Interviewer: How does a small helical binder grip a surface where exposed hydrophobic side chains lie among charges and backbone groups that would otherwise be satisfied by water? That is the problem posed by this response regulator from Saccharibacillus.

The target sequence, possibly a single domain, is: MKKTMWEILYREDDYYNLLAMRYAFEKKLPHLKLLESVTVEEGIEIARRQRPCLVLTDLKFAGMDGYQGLQELRRLPLTRDIPVWALSAYLPDKSMWLRERAGFDECFAKPIEMKVFLKQLGSFIGGLSALREDARAPRQSEKW

The starting 72-residue minibinder is: MKKDEKEDETLIEIIIYFLQFLSNSKEIIEEFIKSGSSSEESIEEAIKKLKKHYKRLMDNIDYFHSDDDDDD

Predicted complex (target, then binder):
């Protein structure tokens, strides 16, 4: 049995974007494990095996890989409930489309403001951790 | 606990974000050239994107260099 760190999958094919996110996690969220993938197919396979608690997908200007990846995750029973956050240069004018028609759970505009992004990510993970602790101890729930 | 070595790590992070800025700027310029448009609106839009990326570079460098929020 493994006590798993929370794992987040980051799908990105630009080396320097990968490097920047990796260092941001190491400095501000070192207790989270960042899984990295370059291709859509690799990312789907990692998501099936590792069942990350969140997928971050970078959308390219010319590519449709991020949209296709979301579709494939939603088709698979093991991964269809994993939240998917888009990192997109199309915001803000595409924000509603990405959420309501494409189905992303959150959208962040590139270039990323790391302070805001990492705070929101930390809050998301904190919420998951609180739910996990409540599920382990079915005693009277502590109020917040 | 802070160490003096943290300044070296901050410099490395500044370099990383600068390299990211250069890579993203190259993509913006390439997309502008590929579009084939040379209208003043297209040029101004490309420049606005580059300025936004530069501002974000500075914001992120300040964030990792500083231990406080903007209020403190």
């Amino acid at each position: 049995m493994k006590k798993t760190m929370w794992e987040i999958l980051y799908r990105e094919d630009d080396y320097y974007n990968l490097l920047a996110m990796r260092y941001a996690f190491e400095k501000k969220l070192p207790h989270l494990k960042l899984l990295e993938s370059v291709t859509v197919e690799e990312g789907i396979e990692i998501a099936r095996r590792q069942r990350p608690c969140l997928v971050l997908t970078d959308l390219k200007f010319a590519g449709m890989d991020g949209y296709q990846g979301l579709q494939e995750l939603r088709r698979l029973p093991l991964t269809r409930d994993i939240p998917v956050w888009a990192l997109s240069a199309y915001l803000p004018d595409k924000s509603m489309w990405l959420r309501e028609r494409a189905g992303f759970d959150e959208c962040f505009a590139k270039p990323i403001e790391m302070k805001v992004f990492l705070k929101q990510l930390g809050s998301f993970i904190g919420g998951l951790s609180a739910l996990r602790e409540d599920a382990r101890a079915p005693r009277q729930s502590e109020k917040w | 606990m802070k160490k003096d070595e943290k300044e070296d790590e901050t410099l490395i992070e500044i370099i990383i974000y600068f390299l990211q800025f250069l890579s993203n700027s190259k993509e913006i310029i390439e997309e502008f050239i590929k579009s084939g448009s040379s209208s003043e609106e297209s040029i101004e839009e490309a420049i606005k994107k580059l300025k936004k990326h530069y501002k974000r570079l500075m914001d992120n460098i300040d964030y990792f260099h500083s231990d406080d929020d903007d209020d403190d």

Designer: Its first helix lies against target Y16, A20 and Y23, while its second runs past the target loop around P111 toward M114 and K28. The structures here are models, so every effect on binding is a prediction rather than a measurement.

Interviewer: What happens with Y17→D and S23→T?

Designer: The pair is predicted to destabilize the complex. Binder Y17 packs against target A20 and M114 and hydrogen-bonds to the A20 backbone, while binder S23 bonds to target D14. The mutant has no reliable placement. Putting a charge on a nonpolar patch may be costly, but the mutations aren't separated.

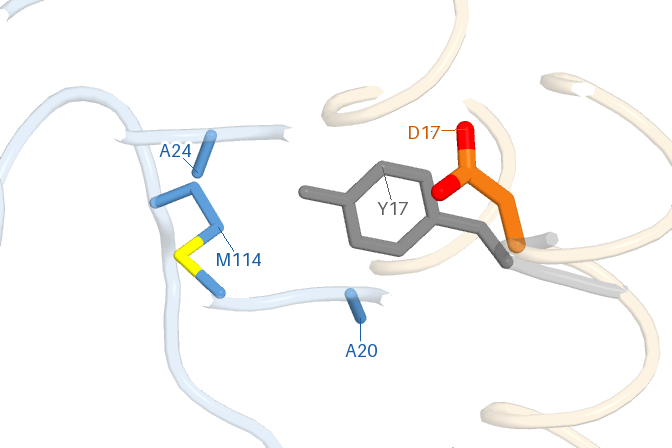
Y17→D near target A20, A24 and M114, with the old side chain gray, the new one orange and target residues blue. These views use one predicted model apiece and draw its polar contacts as dashes; the text follows the consensus of the predictions, so the two can differ.

Interviewer: And I16→W, Q20→T and S23→R?

Designer: Affinity is expected to fall. In the starting design, binder I16 rests on target L19, A20 and Y23, and binder Q20 bonds to target N17. Larger residues at 16 and 23 might crowd this face, though the modeled pose is too uncertain to tell.

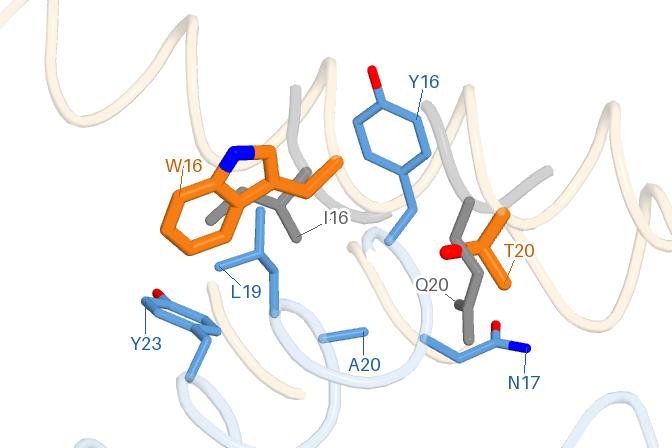
I16→W and Q20→T near target Y16, N17, L19, A20 and Y23.

Interviewer: What about H53→V, on the second helix?

Designer: Predicted affinity is essentially unchanged. Histidine and valine both pack against target P111, suggesting that this contact doesn't need histidine's polar ring. The starting design remains the current lead.

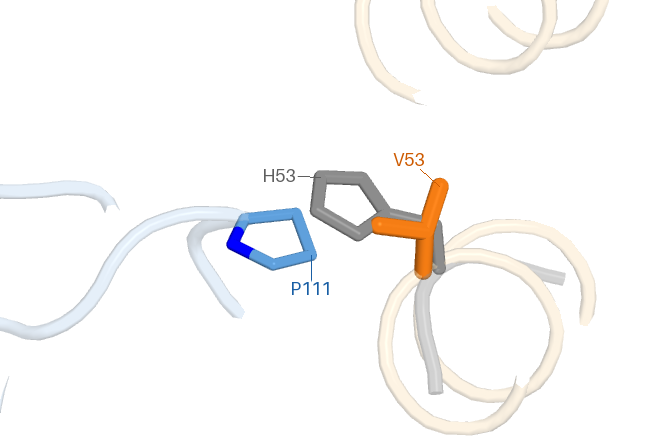
H53→V beside target P111.

Interviewer: Y17→F removes just a hydroxyl. What follows?

Designer: It is predicted to stabilize the complex, and this mutant becomes the current lead. The bond to the target's A20 backbone disappears, and the ring now packs on target A20 and Y23 instead of A20 and M114. Ring packing appears to matter more here than that hydrogen bond.

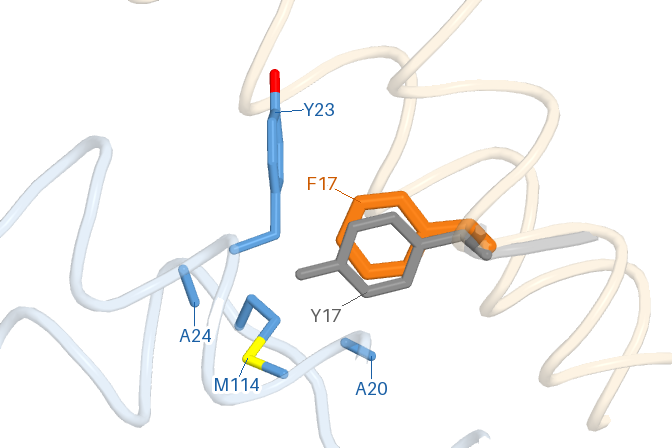
Y17→F among target A20, Y23, A24 and M114.

Interviewer: How do E9→D, N60→S and F64→L fare?

Designer: They are predicted to destabilize the complex severely. The binder sits differently, and its residue 9 switches salt-bridge partners from target K27 to K28. Binder N60 had bonded to the backbone of target I112 and M114, and F64 had covered target Y23, A24, K27, K28, M114 and L118. Neither replacement keeps a lasting contact.

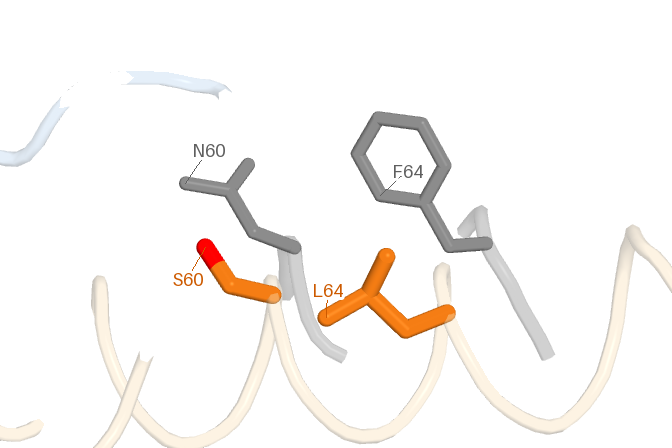
F64→L and N60→S, with the previous binder laid onto the mutant's pose.

Interviewer: And N60→L alone?

Designer: That is expected to reduce affinity. Leucine is similar in size to asparagine, but its side chain cannot hydrogen-bond to the target backbone at I112 and M114. It finds no stable partner and the pose changes, so the amide probably helps position the second helix.

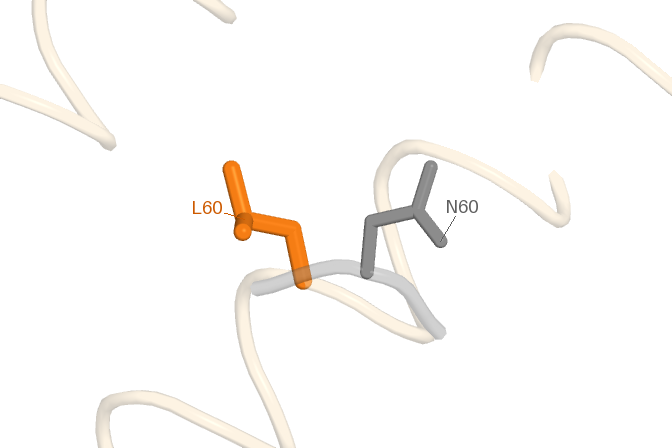
N60→L, with the previous binder superposed on the mutant's pose.

Interviewer: What does H53→F do?

Designer: A large drop in affinity is predicted. Where histidine rested on target P111, phenylalanine leaves the binder without a trustworthy pose. Since valine is tolerated, bulk is a likelier problem than hydrophobicity.

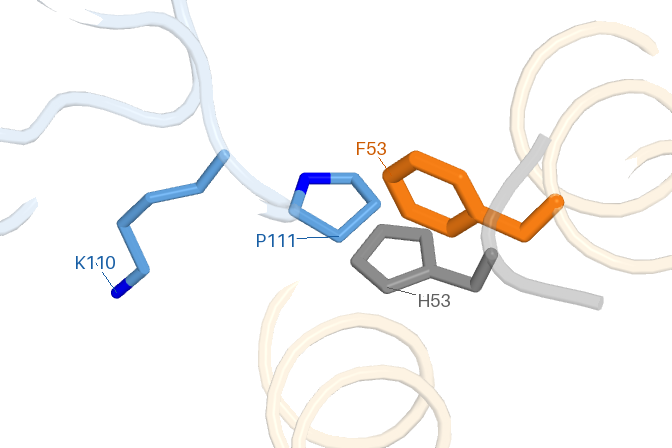
H53→F near target K110 and P111.

Interviewer: How about F17→V with Q20→H?

Designer: Together they are predicted to destabilize the complex. Binder H20 keeps the bond to target N17 and reaches target P111 and I112, while binder N24 gains bonds to target N17 and K110. But valine loses the ring's packing on target A20 and Y23, a loss that may outweigh those additions.

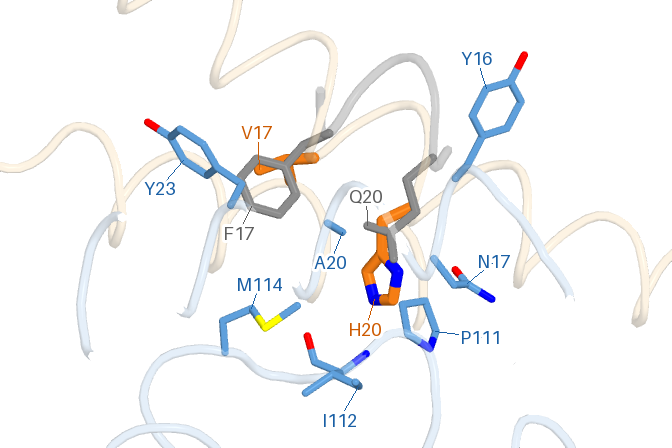
Q20→H and F17→V near target N17, A20, Y23, P111 and I112.

Interviewer: What comes of S23→F, Y63→M and F64→Y?

Designer: This mutant is expected to reduce affinity sharply. Phenylalanine cannot make binder S23's bond to target D14, methionine replaces a ring lying on target K28, M114 and K115, and residue 64 brings a hydroxyl to a largely nonpolar contact. With no dependable pose, the cause stays unresolved.

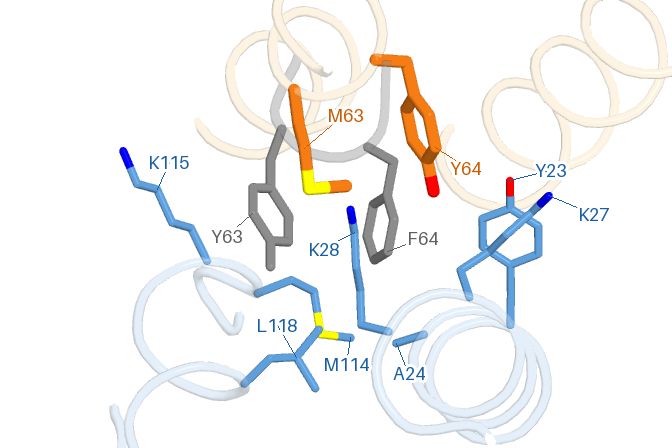
F64→Y and Y63→M laid onto the earlier pose, near target Y23, K27, K28, M114 and K115.

Interviewer: And F17→W with F64→E?

Designer: Strong destabilization of the complex is predicted. The binder shifts, with tryptophan on target P111 and E113 rather than A20 and Y23. Glutamate at 64 holds no contact despite the target lysines around the old site. Phenylalanine presumably uses their hydrocarbon stems, which an opposite charge would not cover as well.

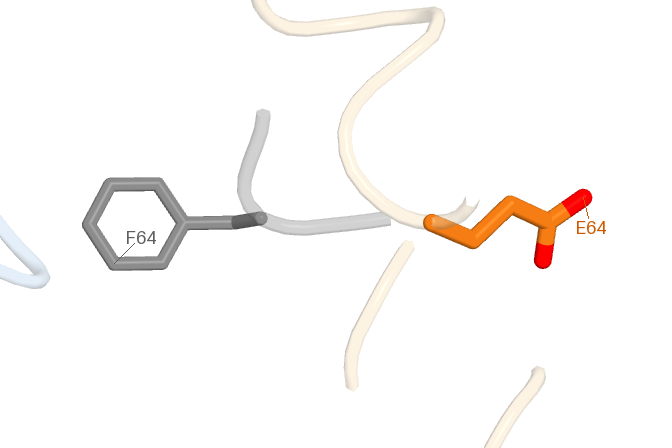
F64→E, with the previous binder laid onto the mutant's pose.

Interviewer: What is the effect of E13→I, Q20→N and D59→N?

Designer: They are expected to enhance affinity, and all three enter the current lead. Binder I13 still packs on target Y23, whose hydrogen bond passes from binder E13 to E9. The shorter N20 keeps the bond to target N17 and packs on target A20. Binder D59 sat near the like charge of target E113, whereas N59 hydrogen-bonds to it. Relieving that repulsion plausibly helps, but no mutation here is tested alone.

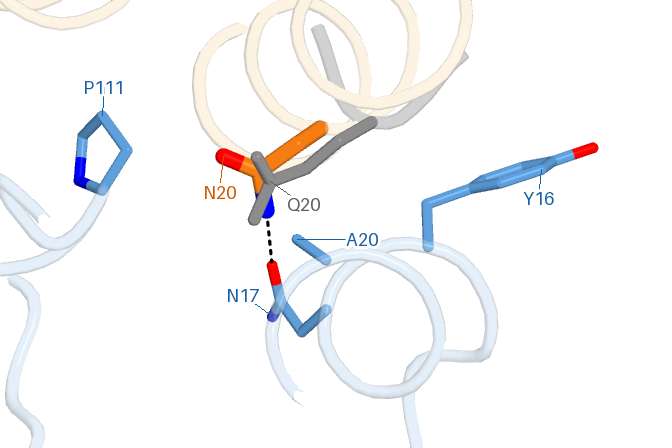
Q20→N near target Y16, N17, A20 and P111.

Interviewer: What about L19→S and R56→K?

Designer: The complex is predicted to be about as stable, so the current lead stays. Serine still touches target Y16. Lysine, like arginine, bonds to the backbone of target A109 and P111, which suggests that either long, positive donor can serve.

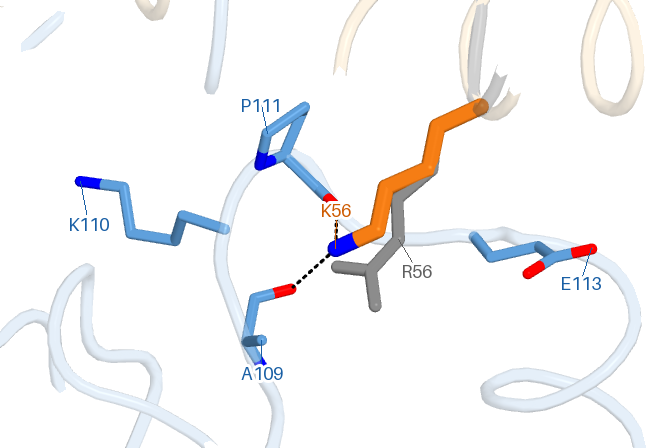
R56→K near target A109, K110, P111 and E113.

Interviewer: And F64→I by itself?

Designer: It is expected to reduce affinity. Isoleucine keeps the packing on target Y23, A24, K27 and K28 but misses M114. Elsewhere, binder E9 and F17 lose contacts with target Y23, and binder N59 loses its bond to E113. A smaller, branched side chain apparently can't span the patch as phenylalanine does.

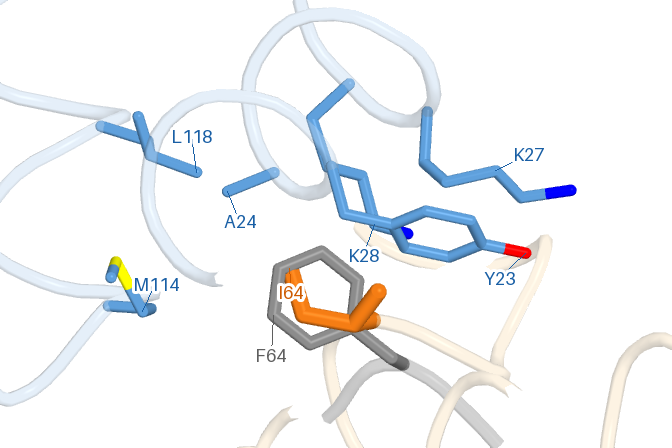
F64→I among target Y23, A24, K27, K28 and M114.

Interviewer: How do I13→L, L19→Y and R56→H turn out?

Designer: They are predicted to destabilize the complex greatly. Binder L13 spreads onto target A20 and A24, and Y19 stays on target Y16. However, the shorter H56 loses the backbone bonds to target A109 and P111. Binder E9 also loses its salt bridge to target K27 and approaches the like-charged target E26. Any of these may contribute.

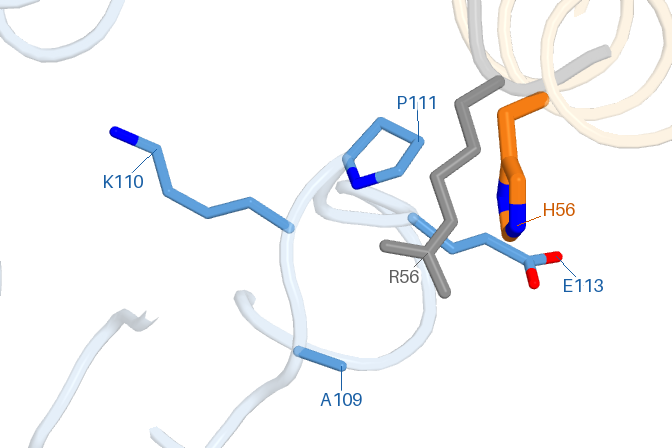
R56→H near target A109, K110, P111 and E113.

Interviewer: What happens with I28→L and E31→R?

Designer: This pair is predicted to stabilize the complex, and both join the current lead. Neither old residue has a persistent target contact, nor does the new leucine. Binder R31 packs on target Y90, a sensible pairing of arginine with an aromatic ring. That could explain the gain, although leucine might contribute by favoring the helix.

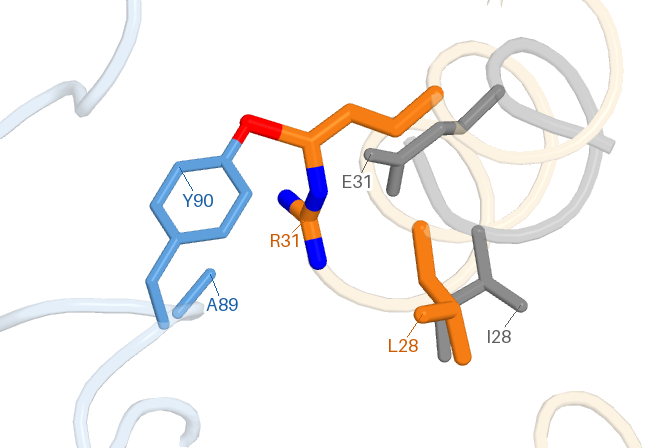
E31→R and I28→L, with target A89 and Y90.

Interviewer: And F17→Y with Y63→F?

Designer: Little change in affinity is expected, and neither is kept. Binder Y17 regains the bond to the target's A20 backbone with its packing intact. Binder F63 retains target K28, M114 and K115 and adds L118. The rings seem to do most of the work, though opposing effects could cancel.

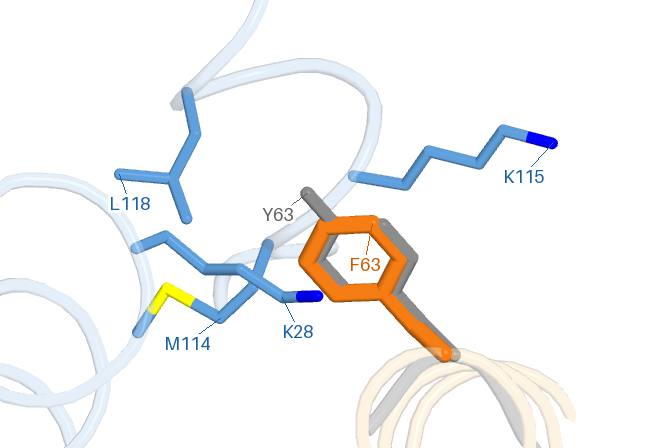
Y63→F near target K28, M114, K115 and L118.

Interviewer: What about N24→S, R31→S and N60→E?

Designer: Affinity is expected to fall steeply. The short serines give up binder N24's contacts with target N17, K110 and P111, and R31's with target Y90. Binder E60 keeps the backbone bond to target M114 but loses the one to I112, consistent with a carboxylate accepting hydrogen bonds but not donating them. The individual costs are unknown.

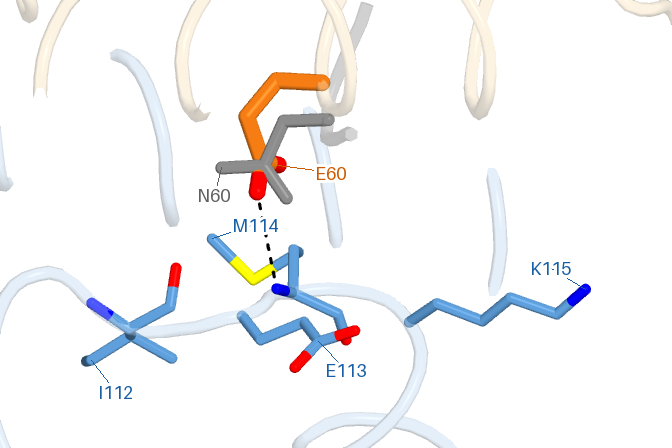
N60→E near target I112, E113, M114 and K115.

Interviewer: What does K49→Y do?

Designer: It is predicted to leave stability much the same, and isn't retained. The lysine has no regular target partner, whereas tyrosine packs on target Y90, and binder E45 gains a bond to that residue. The contacts don't explain why these additions bring no benefit.

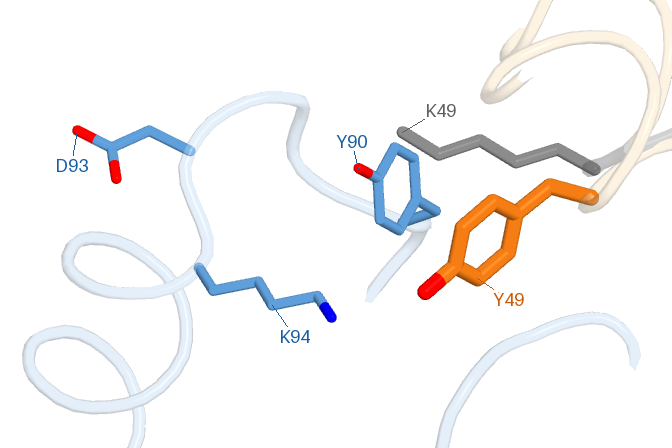
K49→Y near target Y90, D93 and K94.

Interviewer: And R31→Q with Y63→D?

Designer: They are expected to reduce affinity. Binder Q31 only grazes target Y90. Binder D63 keeps contact with target K115, but loses K28 and M114 and sits near the negative target E113. Lost packing and repulsion are both plausible causes.

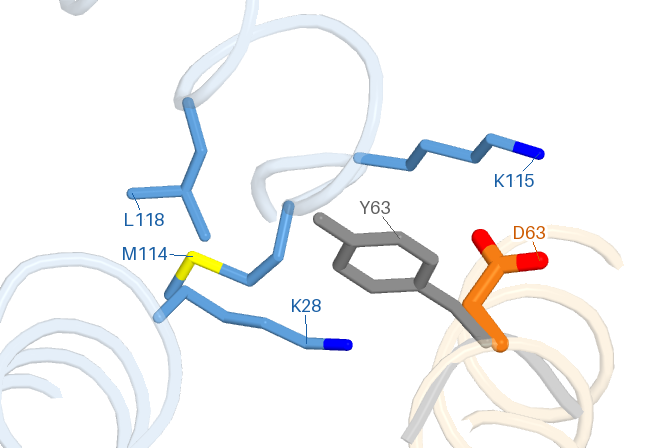
Y63→D near target K28, M114, K115 and L118.

Interviewer: Which design comes out best overall?

Designer: The one carrying E13→I, Y17→F, Q20→N, I28→L, E31→R and D59→N. It is predicted to stabilize the complex greatly relative to the start, with a confidently modeled interface.

Its sequence is: MKKDEKEDETLIIIIIFFLNFLSNSKELIERFIKSGSSSEESIEEAIKKLKKHYKRLMNNIDYFHSDDDDDD

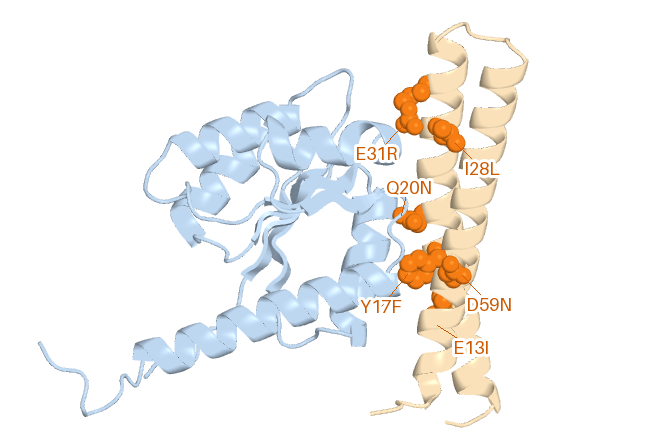
The final complex, with the target pale blue, the binder pale orange and side chains that differ from the start as orange spheres.

Interviewer: So what does this target want from a binder?

Designer: The predictions favor nonpolar cover for target A20, Y23 and M114, supplied by isoleucines at binder 13 and 16, aromatic rings at 17 and 63, and phenylalanine at 64. Around that, they favor polar groups of matching reach: asparagine at binder 60 and arginine or lysine at 56 for the target's backbone from A109 to M114, asparagines at 20 and 24 for target N17, and serine at 23 for target D14. A neutral amide at binder 59 and arginine at 31 also appear suitable, though each arrives alongside other mutations.

The clearest things to avoid are phenylalanine's bulk at binder 53, losing the amide at 60 and shrinking residue 64. With less certainty, the predictions also argue against acidic residues in place of the rings or close to target E113.